Q: The target is a fungal peptide-methionine (R)-S-oxide reductase, and the binder is a 68-residue minibinder.

Target sequence: MTSYPVQKTPQEWQAILTPEQYRILRLKGTEPPGSGVYDKHYPSKGIYRCAGCDAPLYKASHKFSSGCGWPAYYDCIPGAVERHEDRSHGMVRTEIVCARCGGHLGHVFKGEGFPTPTDERHCVNSISLRFTEDEEEAGEGKKDEEGENKA

Starting design: QRRRRMVEYTFKSARELYDFFLEFMKNGGEVAPAEPYASPRKKKMTDKQLDKYFKENGFTYKLPVYVN

The predicted pose of the binder on its target:
């Protein structure tokens, strides 16, 4: 199937993930609605990262209030998320995973009429994510200091 | 009665499924998975809009629930 840039054995994943993180990220579980630390979490800035591989997935600005009981995002950082067909439970949903490690994030739904730019809801497990308040880990705030290159 | 078993209900339309979902959850029921149906926006959709939403997202008119 898909080959991910970050690959670990089940044992290696279990060594770095909590049991609940493993159940959700690797075994495609879902946290109970309303239970997640990021469900009602609306920071002014920052990045939601994959709890498994630390890849940046969503900006704080992507998050919106859905009333559904899980963190909701109308978009992702470009290239951060992959979509796969999910035929479990007798339905056809669109699973979303971290593009770097394949970690299960949740599902995306379309056409719900939320007042957002994309009319999509990435319905994501809080346990799949780790939030960081500043973007210095991406280094974007420091590039202005170097302006050396050509031209 | 701690055990839960899963049964599947079949509906004729998305509206019938959604109306059942709301009443079932109101009475403390558990649906697995619930996230496809959890949006409060569906109350504002017409029956045709809701059927279109189901079709576009690949949902059937079957709803698996836990019963006891």

How does this design sit on the target?

A: All structures and outcomes here are computed predictions rather than measurements, and real binding may differ. A binder loop lies across the site, with Glu35 resting against target Trp70, Phe109 and Cys123 and forming a salt bridge with target Arg93. From the binder's second helix, Arg41 and Lys42 reach the target loop around Glu112. Further along, binder Gly58 shares a backbone hydrogen bond with target Val92. This is the baseline until a better design takes its place.

Q: What happens with Ala34→Glu, Glu35→Asp and Pro40→Ile together?

A: The modelled interface deteriorates, and the binder has no reliable placement. The shorter Asp may struggle to reach target Arg93, and Ile removes a proline that lay against target Ser66 and Gly67, but the three effects cannot be separated.

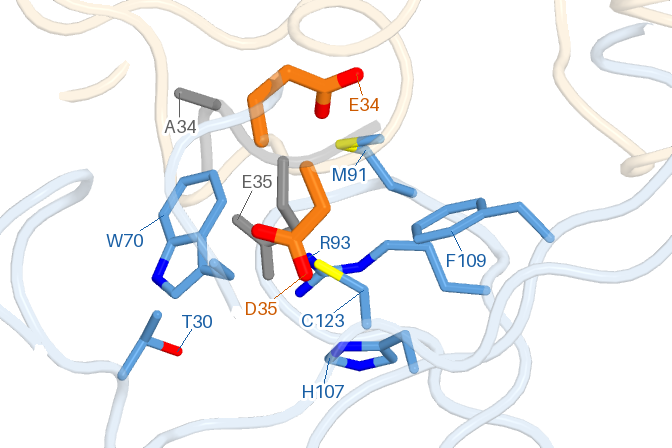
Glu35→Asp and Ala34→Glu, with old side chains gray, new ones orange, and target residues including Trp70, Arg93 and Phe109 blue. In every panel, a dashed line is a polar contact in that particular model; the text follows the consensus of the predictions, so the two can differ.

Q: What about Ala38→Thr in the binder loop?

A: This improves the modelled interface. Ala only touched target Cys68, whereas Thr also hydrogen-bonds to its backbone and reaches target Trp70. A small hydroxyl-bearing side chain seems well suited to this stretch of backbone. Binder Arg41 also gains a hydrogen bond to the backbone of target Glu112. Thr38 joins the baseline.

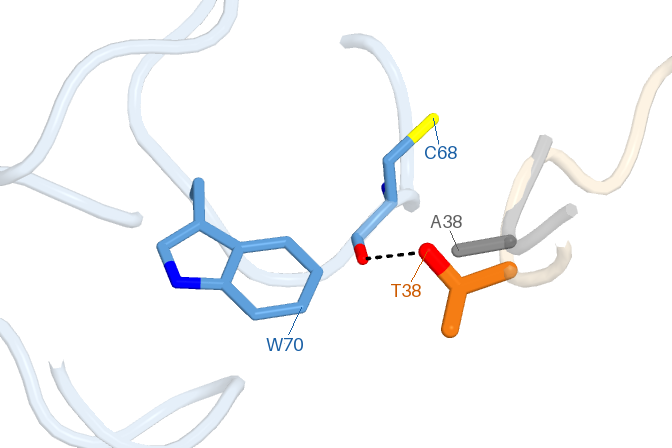
Ala38→Thr beside target Cys68 and Trp70.

Q: And Ala34→Arg?

A: The modelled interface is essentially unchanged. Ala grazed target Trp70, while Arg lies against both Trp70 and the target's Pro33. The added contact brings no clear benefit, so Ala34 stays.

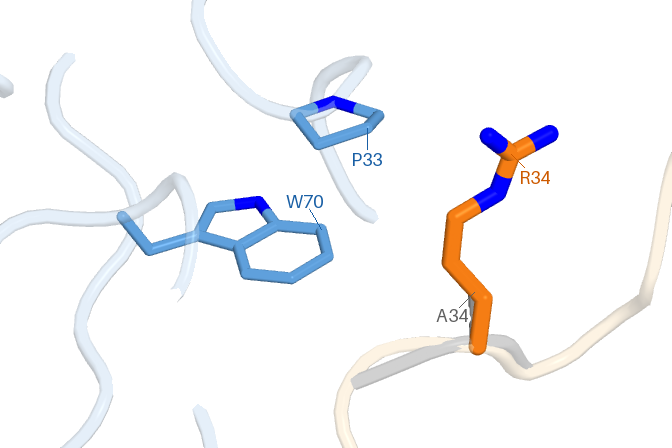
Ala34→Arg with the target's Pro33 and Trp70.

Q: How does Ser39→Trp fare?

A: The modelled interface deteriorates. Ser only brushed target Cys68, Glu112, Phe114 and Arg121. Trp presses against the first three, but binder Arg41 and Met45 lose their packing against Glu112, suggesting that the large ring displaces its neighbours.

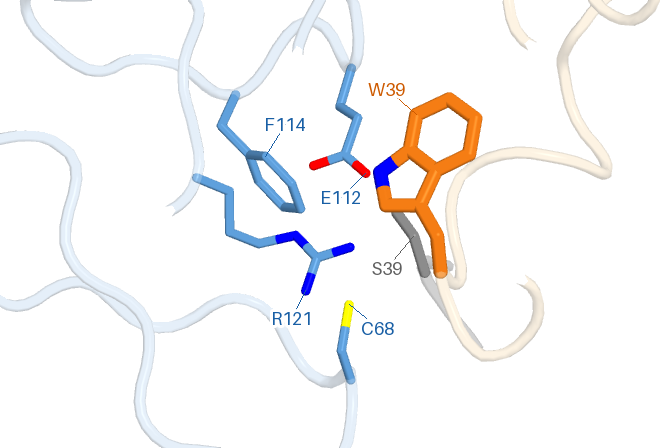
Ser39→Trp among target Cys68, Glu112, Phe114 and Arg121.

Q: What comes of Pro36→Val, Arg41→Asp and Met45→Ile?

A: The modelled interface deteriorates sharply, leaving no dependable binding arrangement. In the baseline, Pro36 touches target Met91, Met45 touches target Glu112, and Arg41 hydrogen-bonds to the target backbone at Glu112 and Gly113. An Asp side chain cannot donate such bonds and may be repelled by Glu112, though the other replacements could contribute.

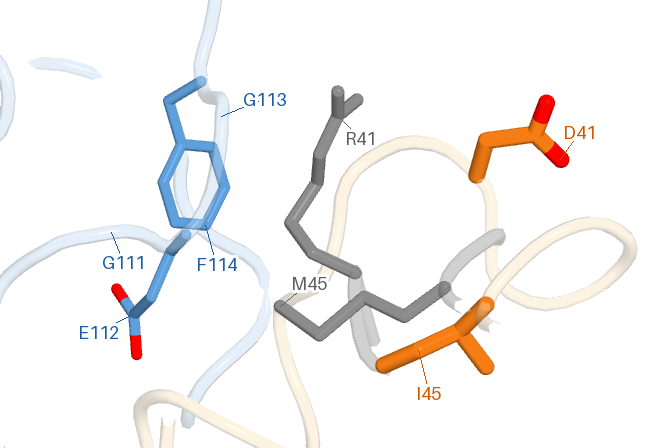
Arg41→Asp and Met45→Ile laid onto the baseline pose, near target Glu112, Gly113 and Phe114.

Q: What does Ala32→Lys do?

A: With Lys there, the modelled interface deteriorates. Either residue only skims target His89, and binder Pro36 loses its contact with target Met91. These contacts do not clearly explain the result.

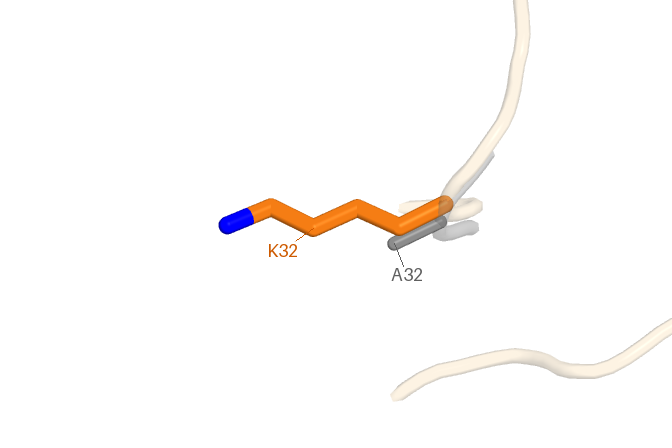
Ala32→Lys, with no target residue close enough to be drawn.

Q: And Thr60→Ile?

A: The modelled interface holds about level. Ile turns a glancing touch on target Gly90 into fuller contact without any evident advantage, so the baseline keeps Thr60.

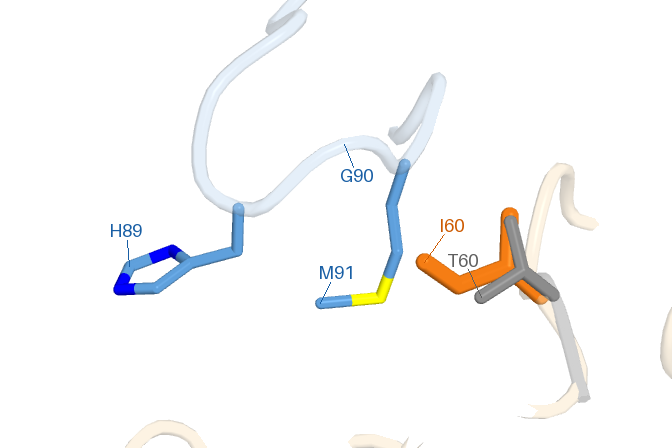
Thr60→Ile near target His89, Gly90 and Met91.

Q: What happens with Ser39→Asp?

A: The modelled interface deteriorates. Asp makes firmer contact with target Cys68 than Ser did, but puts a negative charge near target Glu112, and binder Arg41 again loses its packing there. Repulsion may contribute. Since Trp also does poorly, the position seems to prefer something both small and uncharged.

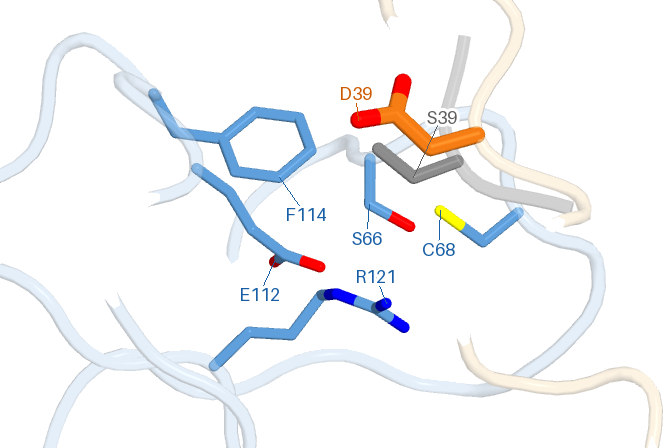
Ser39→Asp with target residues including Cys68, Glu112 and Arg121.

Q: How about Pro36→Ala, Thr38→Ala and Arg41→Asn?

A: In this design the modelled interface deteriorates. Ala38 gives up the hydrogen bond to target Cys68 and the contact with target Trp70. Asn41 still bonds to the target backbone at Glu112, but not at Gly113, and position 36 shifts from target Met91 to Phe109. The lost hydrogen bonds are a plausible cause, consistent with the earlier advantage of Thr38 over Ala.

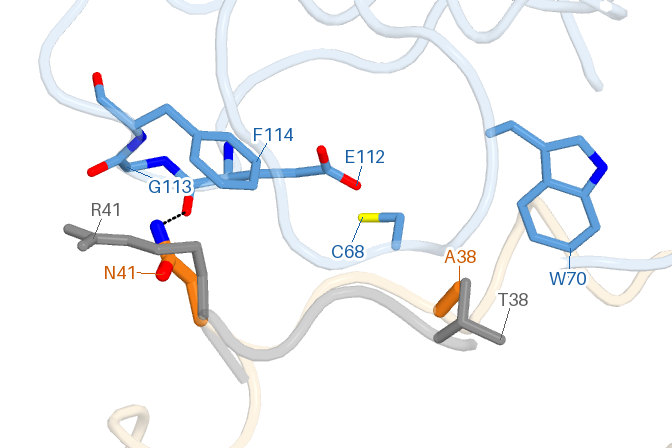
Arg41→Asn and Thr38→Ala with target Cys68, Trp70, Glu112, Gly113 and Phe114.

Q: What is the effect of Gly58→Phe?

A: The modelled interface deteriorates severely, and the binder can no longer be placed with confidence. Gly58 pairs its backbone with that of target Val92. Glycine allows close approaches and unusual backbone angles, so a bulky ring probably crowds or strains this binder loop.

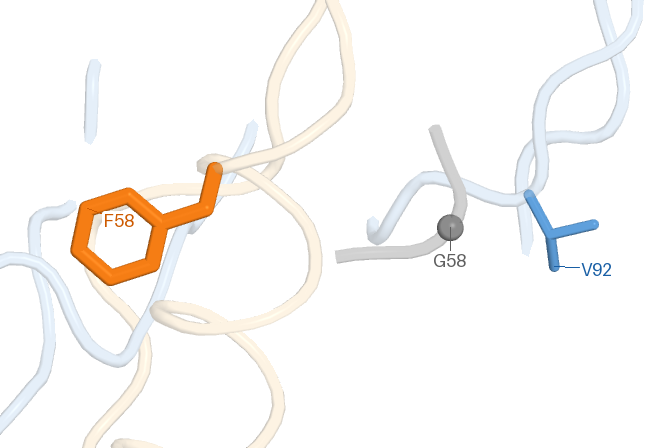
Gly58→Phe laid onto the baseline pose, beside target Val92.

Q: And Thr38→Asp?

A: The modelled interface deteriorates. Asp still touches target Cys68, but bonds to the backbone of target Gly69 instead and loses contact with target Trp70. A hydroxyl can donate a hydrogen bond while a carboxylate only accepts, which may be why Asp is a poor substitute.

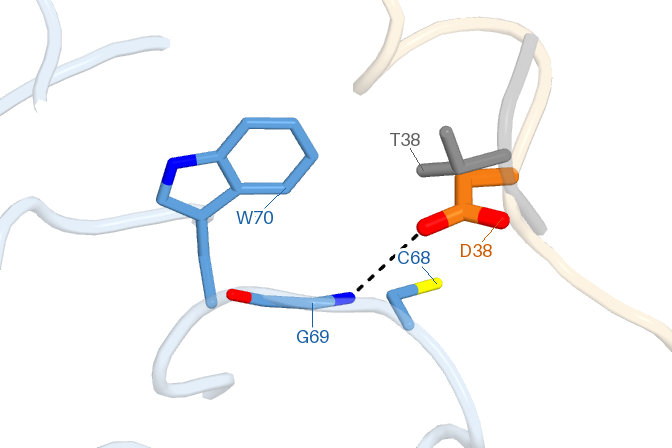
Thr38→Asp beside target Cys68, Gly69 and Trp70.

Q: What do Pro33→Gln, Glu35→Trp and Arg41→Leu do together?

A: They make the modelled interface deteriorate greatly. Gln33 keeps the proline's contacts with target His89, Met91 and Arg93. Trp35, however, loses the salt bridge to Arg93 and hardly reaches target Trp70, while Leu41 touches target Phe114 without the arginine's hydrogen bonds. The missing polar interactions probably matter, though their shares are unknown.

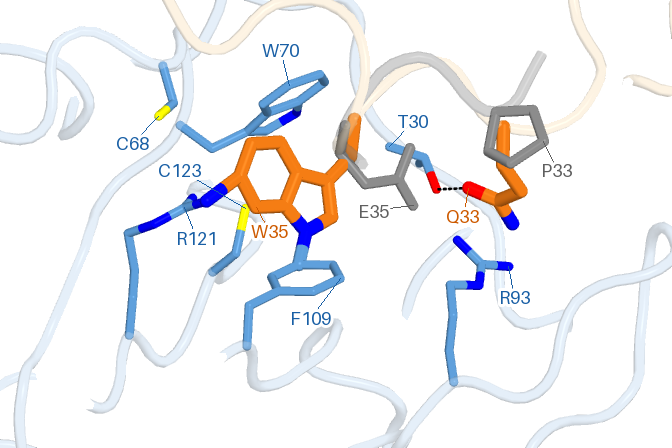
Glu35→Trp and Pro33→Gln with target residues including Trp70, Arg93, Phe109 and Cys123.

Q: What about Glu35→Ile alone?

A: The modelled interface deteriorates. Ile touches target Met91, abandoning the salt bridge to target Arg93 and the contacts with target Trp70, Phe109 and Cys123. Despite its aromatic lining, this spot appears to need glutamate's reach and charge.

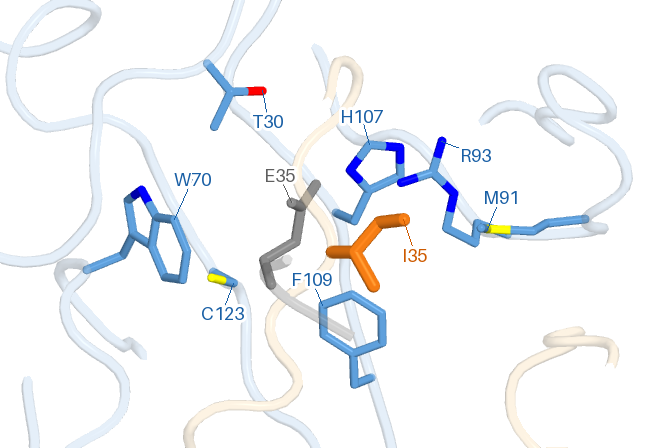
Glu35→Ile with target residues including Trp70, Met91, Arg93 and Phe109.

Q: How does Phe59→Leu turn out?

A: The modelled interface improves greatly, and Leu59 enters the baseline. Phe lay against target Arg93 and Phe109, whereas Leu settles against target Met91. Binder Glu35 also regains a backbone hydrogen bond to target Arg121, although some packing elsewhere is lost. A smaller aliphatic side chain may fit beside the methionine and let the neighbouring binder loop sit better, but the contacts do not fully explain so large a gain.

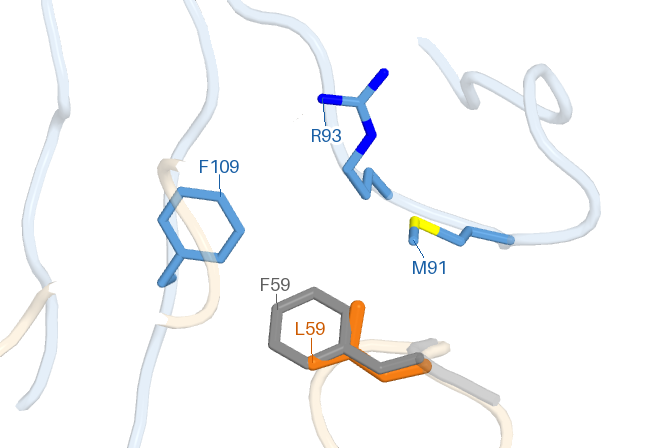
Phe59→Leu near target Met91, Arg93 and Phe109.

Q: And Thr38→Ser?

A: The modelled interface stays much the same, and Thr38 is retained. Ser keeps the hydrogen bond to the backbone of target Cys68 while losing contact with target Trp70. Taken with Ala and Asp, this suggests that the hydroxyl matters more than threonine's methyl group.

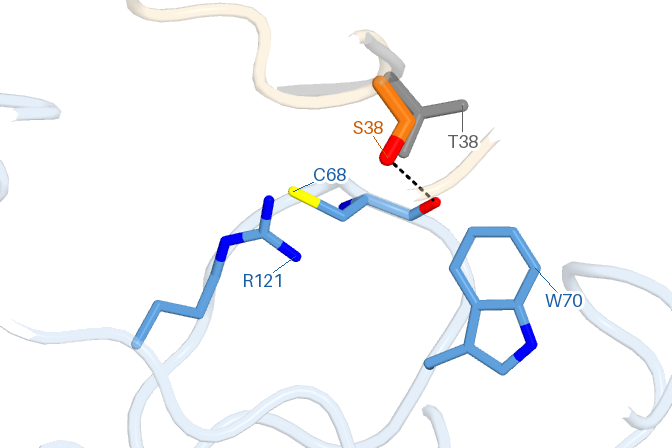
Thr38→Ser with target Cys68, Trp70 and Arg121.

Q: What follows from Ala32→Leu, Pro33→Thr and Gly58→Trp?

A: The modelled interface deteriorates markedly. Position 32 trades a backbone hydrogen bond to target His89 for packing, and Thr33 loses touch with that histidine. Trp58 keeps the backbone bond to target Val92 and leans on it too, but binder Tyr37 and Leu59 come away from target Met91. Bulk at position 58 may again disturb the fit, though this design does not isolate it.

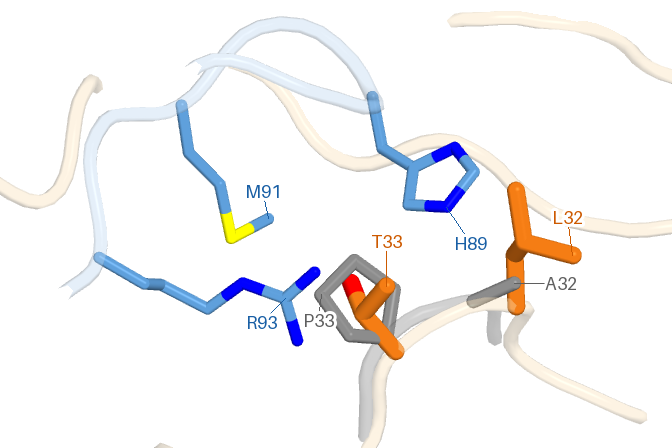
Pro33→Thr and Ala32→Leu beside target His89, Met91 and Arg93.

Q: What about Glu35→Gln, Lys42→Glu and Leu59→Gln?

A: Here the modelled interface deteriorates steeply, with no trustworthy pose. Gln35 removes the charge that paired with target Arg93, Glu42 reverses the one that paired with target Glu112, and Gln59 puts a polar group where Leu met target Met91. Any of these could contribute.

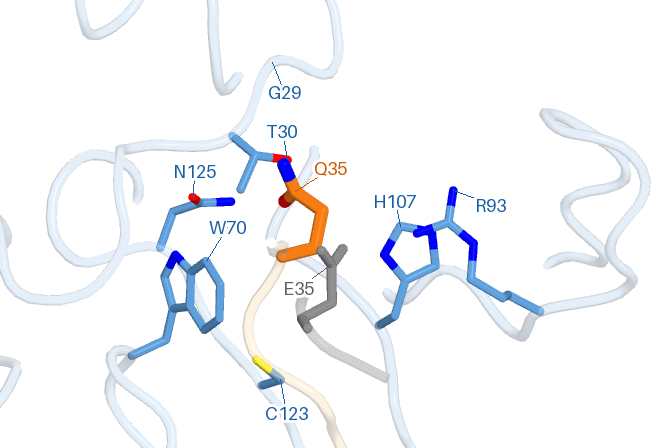
Glu35→Gln laid onto the baseline pose, with target residues including Trp70, Arg93 and His107.

Q: How do Met6→Glu, Pro33→Ala and Lys42→Leu fare?

A: The modelled interface improves, and all three are carried forward. On the binder's first strand, Glu6 hydrogen-bonds to target His89, which Met scarcely reached. Ala33 keeps contact with target His89 and Met91 but leaves Arg93. Leu42 has no consistent partner, so the salt bridge with target Glu112 goes, along with a possible repulsion from target Arg121. The new bond or the relieved repulsion may help, but no replacement can take the credit alone.

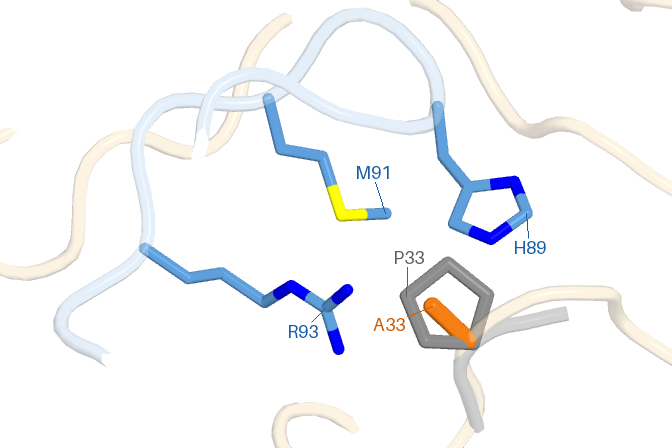
Pro33→Ala beside target His89, Met91 and Arg93.

Q: And Pro36→Tyr, Glu56→Arg and Asn57→Trp?

A: The modelled interface deteriorates heavily, and the binder's position becomes uncertain. In the baseline, Pro36 and Asn57 both rest on target Phe109, Asn57 bonds to the backbone of target Lys110, and Glu56 only grazes the target. Large rings might overcrowd the space around Phe109, but the cause is unresolved.

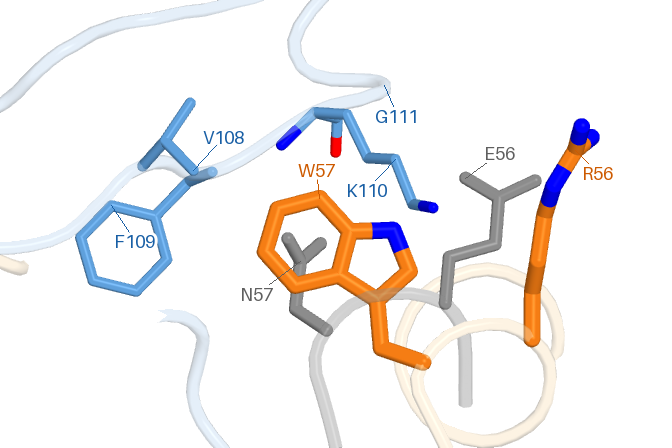
Asn57→Trp and Glu56→Arg laid onto the baseline pose, near target Val108, Phe109, Lys110 and Gly111.

Q: Which design comes out best overall?

A: The one combining Met6→Glu, Pro33→Ala, Ala38→Thr, Lys42→Leu and Phe59→Leu. Its modelled interface improves greatly on the start and is predicted with confidence.

Its sequence is: QRRRREVEYTFKSARELYDFFLEFMKNGGEVAAAEPYTSPRLKKMTDKQLDKYFKENGLTYKLPVYVN

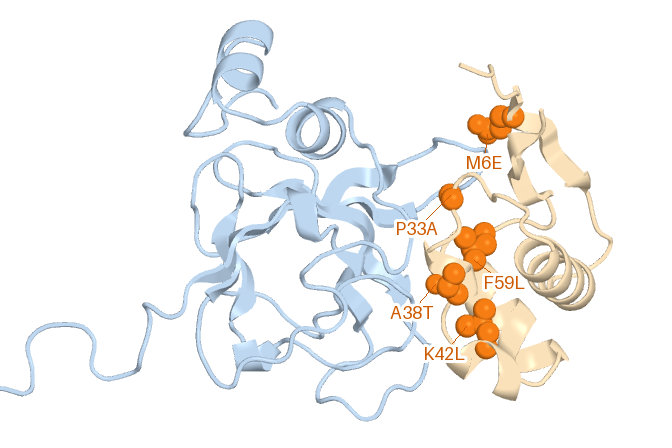
The whole final complex, with the target pale blue, the binder pale orange, and side chains that differ from the start as orange spheres.

Q: What does this target want from a binder?

A: The predictions favor Glu at binder position 35, paired with target Arg93, and a small hydroxyl side chain at 38, bonded to the backbone of target Cys68. At 59 they strongly prefer Leu, against target Met91, over Phe, and at 58 they favor Gly beside target Val92. Binder Arg41 and Asn57 bond to the target backbone and binder Glu6 to target His89, although the evidence for these comes only from combined replacements.

The predictions disfavor bulky rings at binder positions 39 and 58, Asp at 38 or 39, Lys at 32, and hydrophobic substitutes for Glu35. Extra contact at 34 or 60 makes little difference, so they point toward well-placed polar groups and modestly sized side chains over added bulk.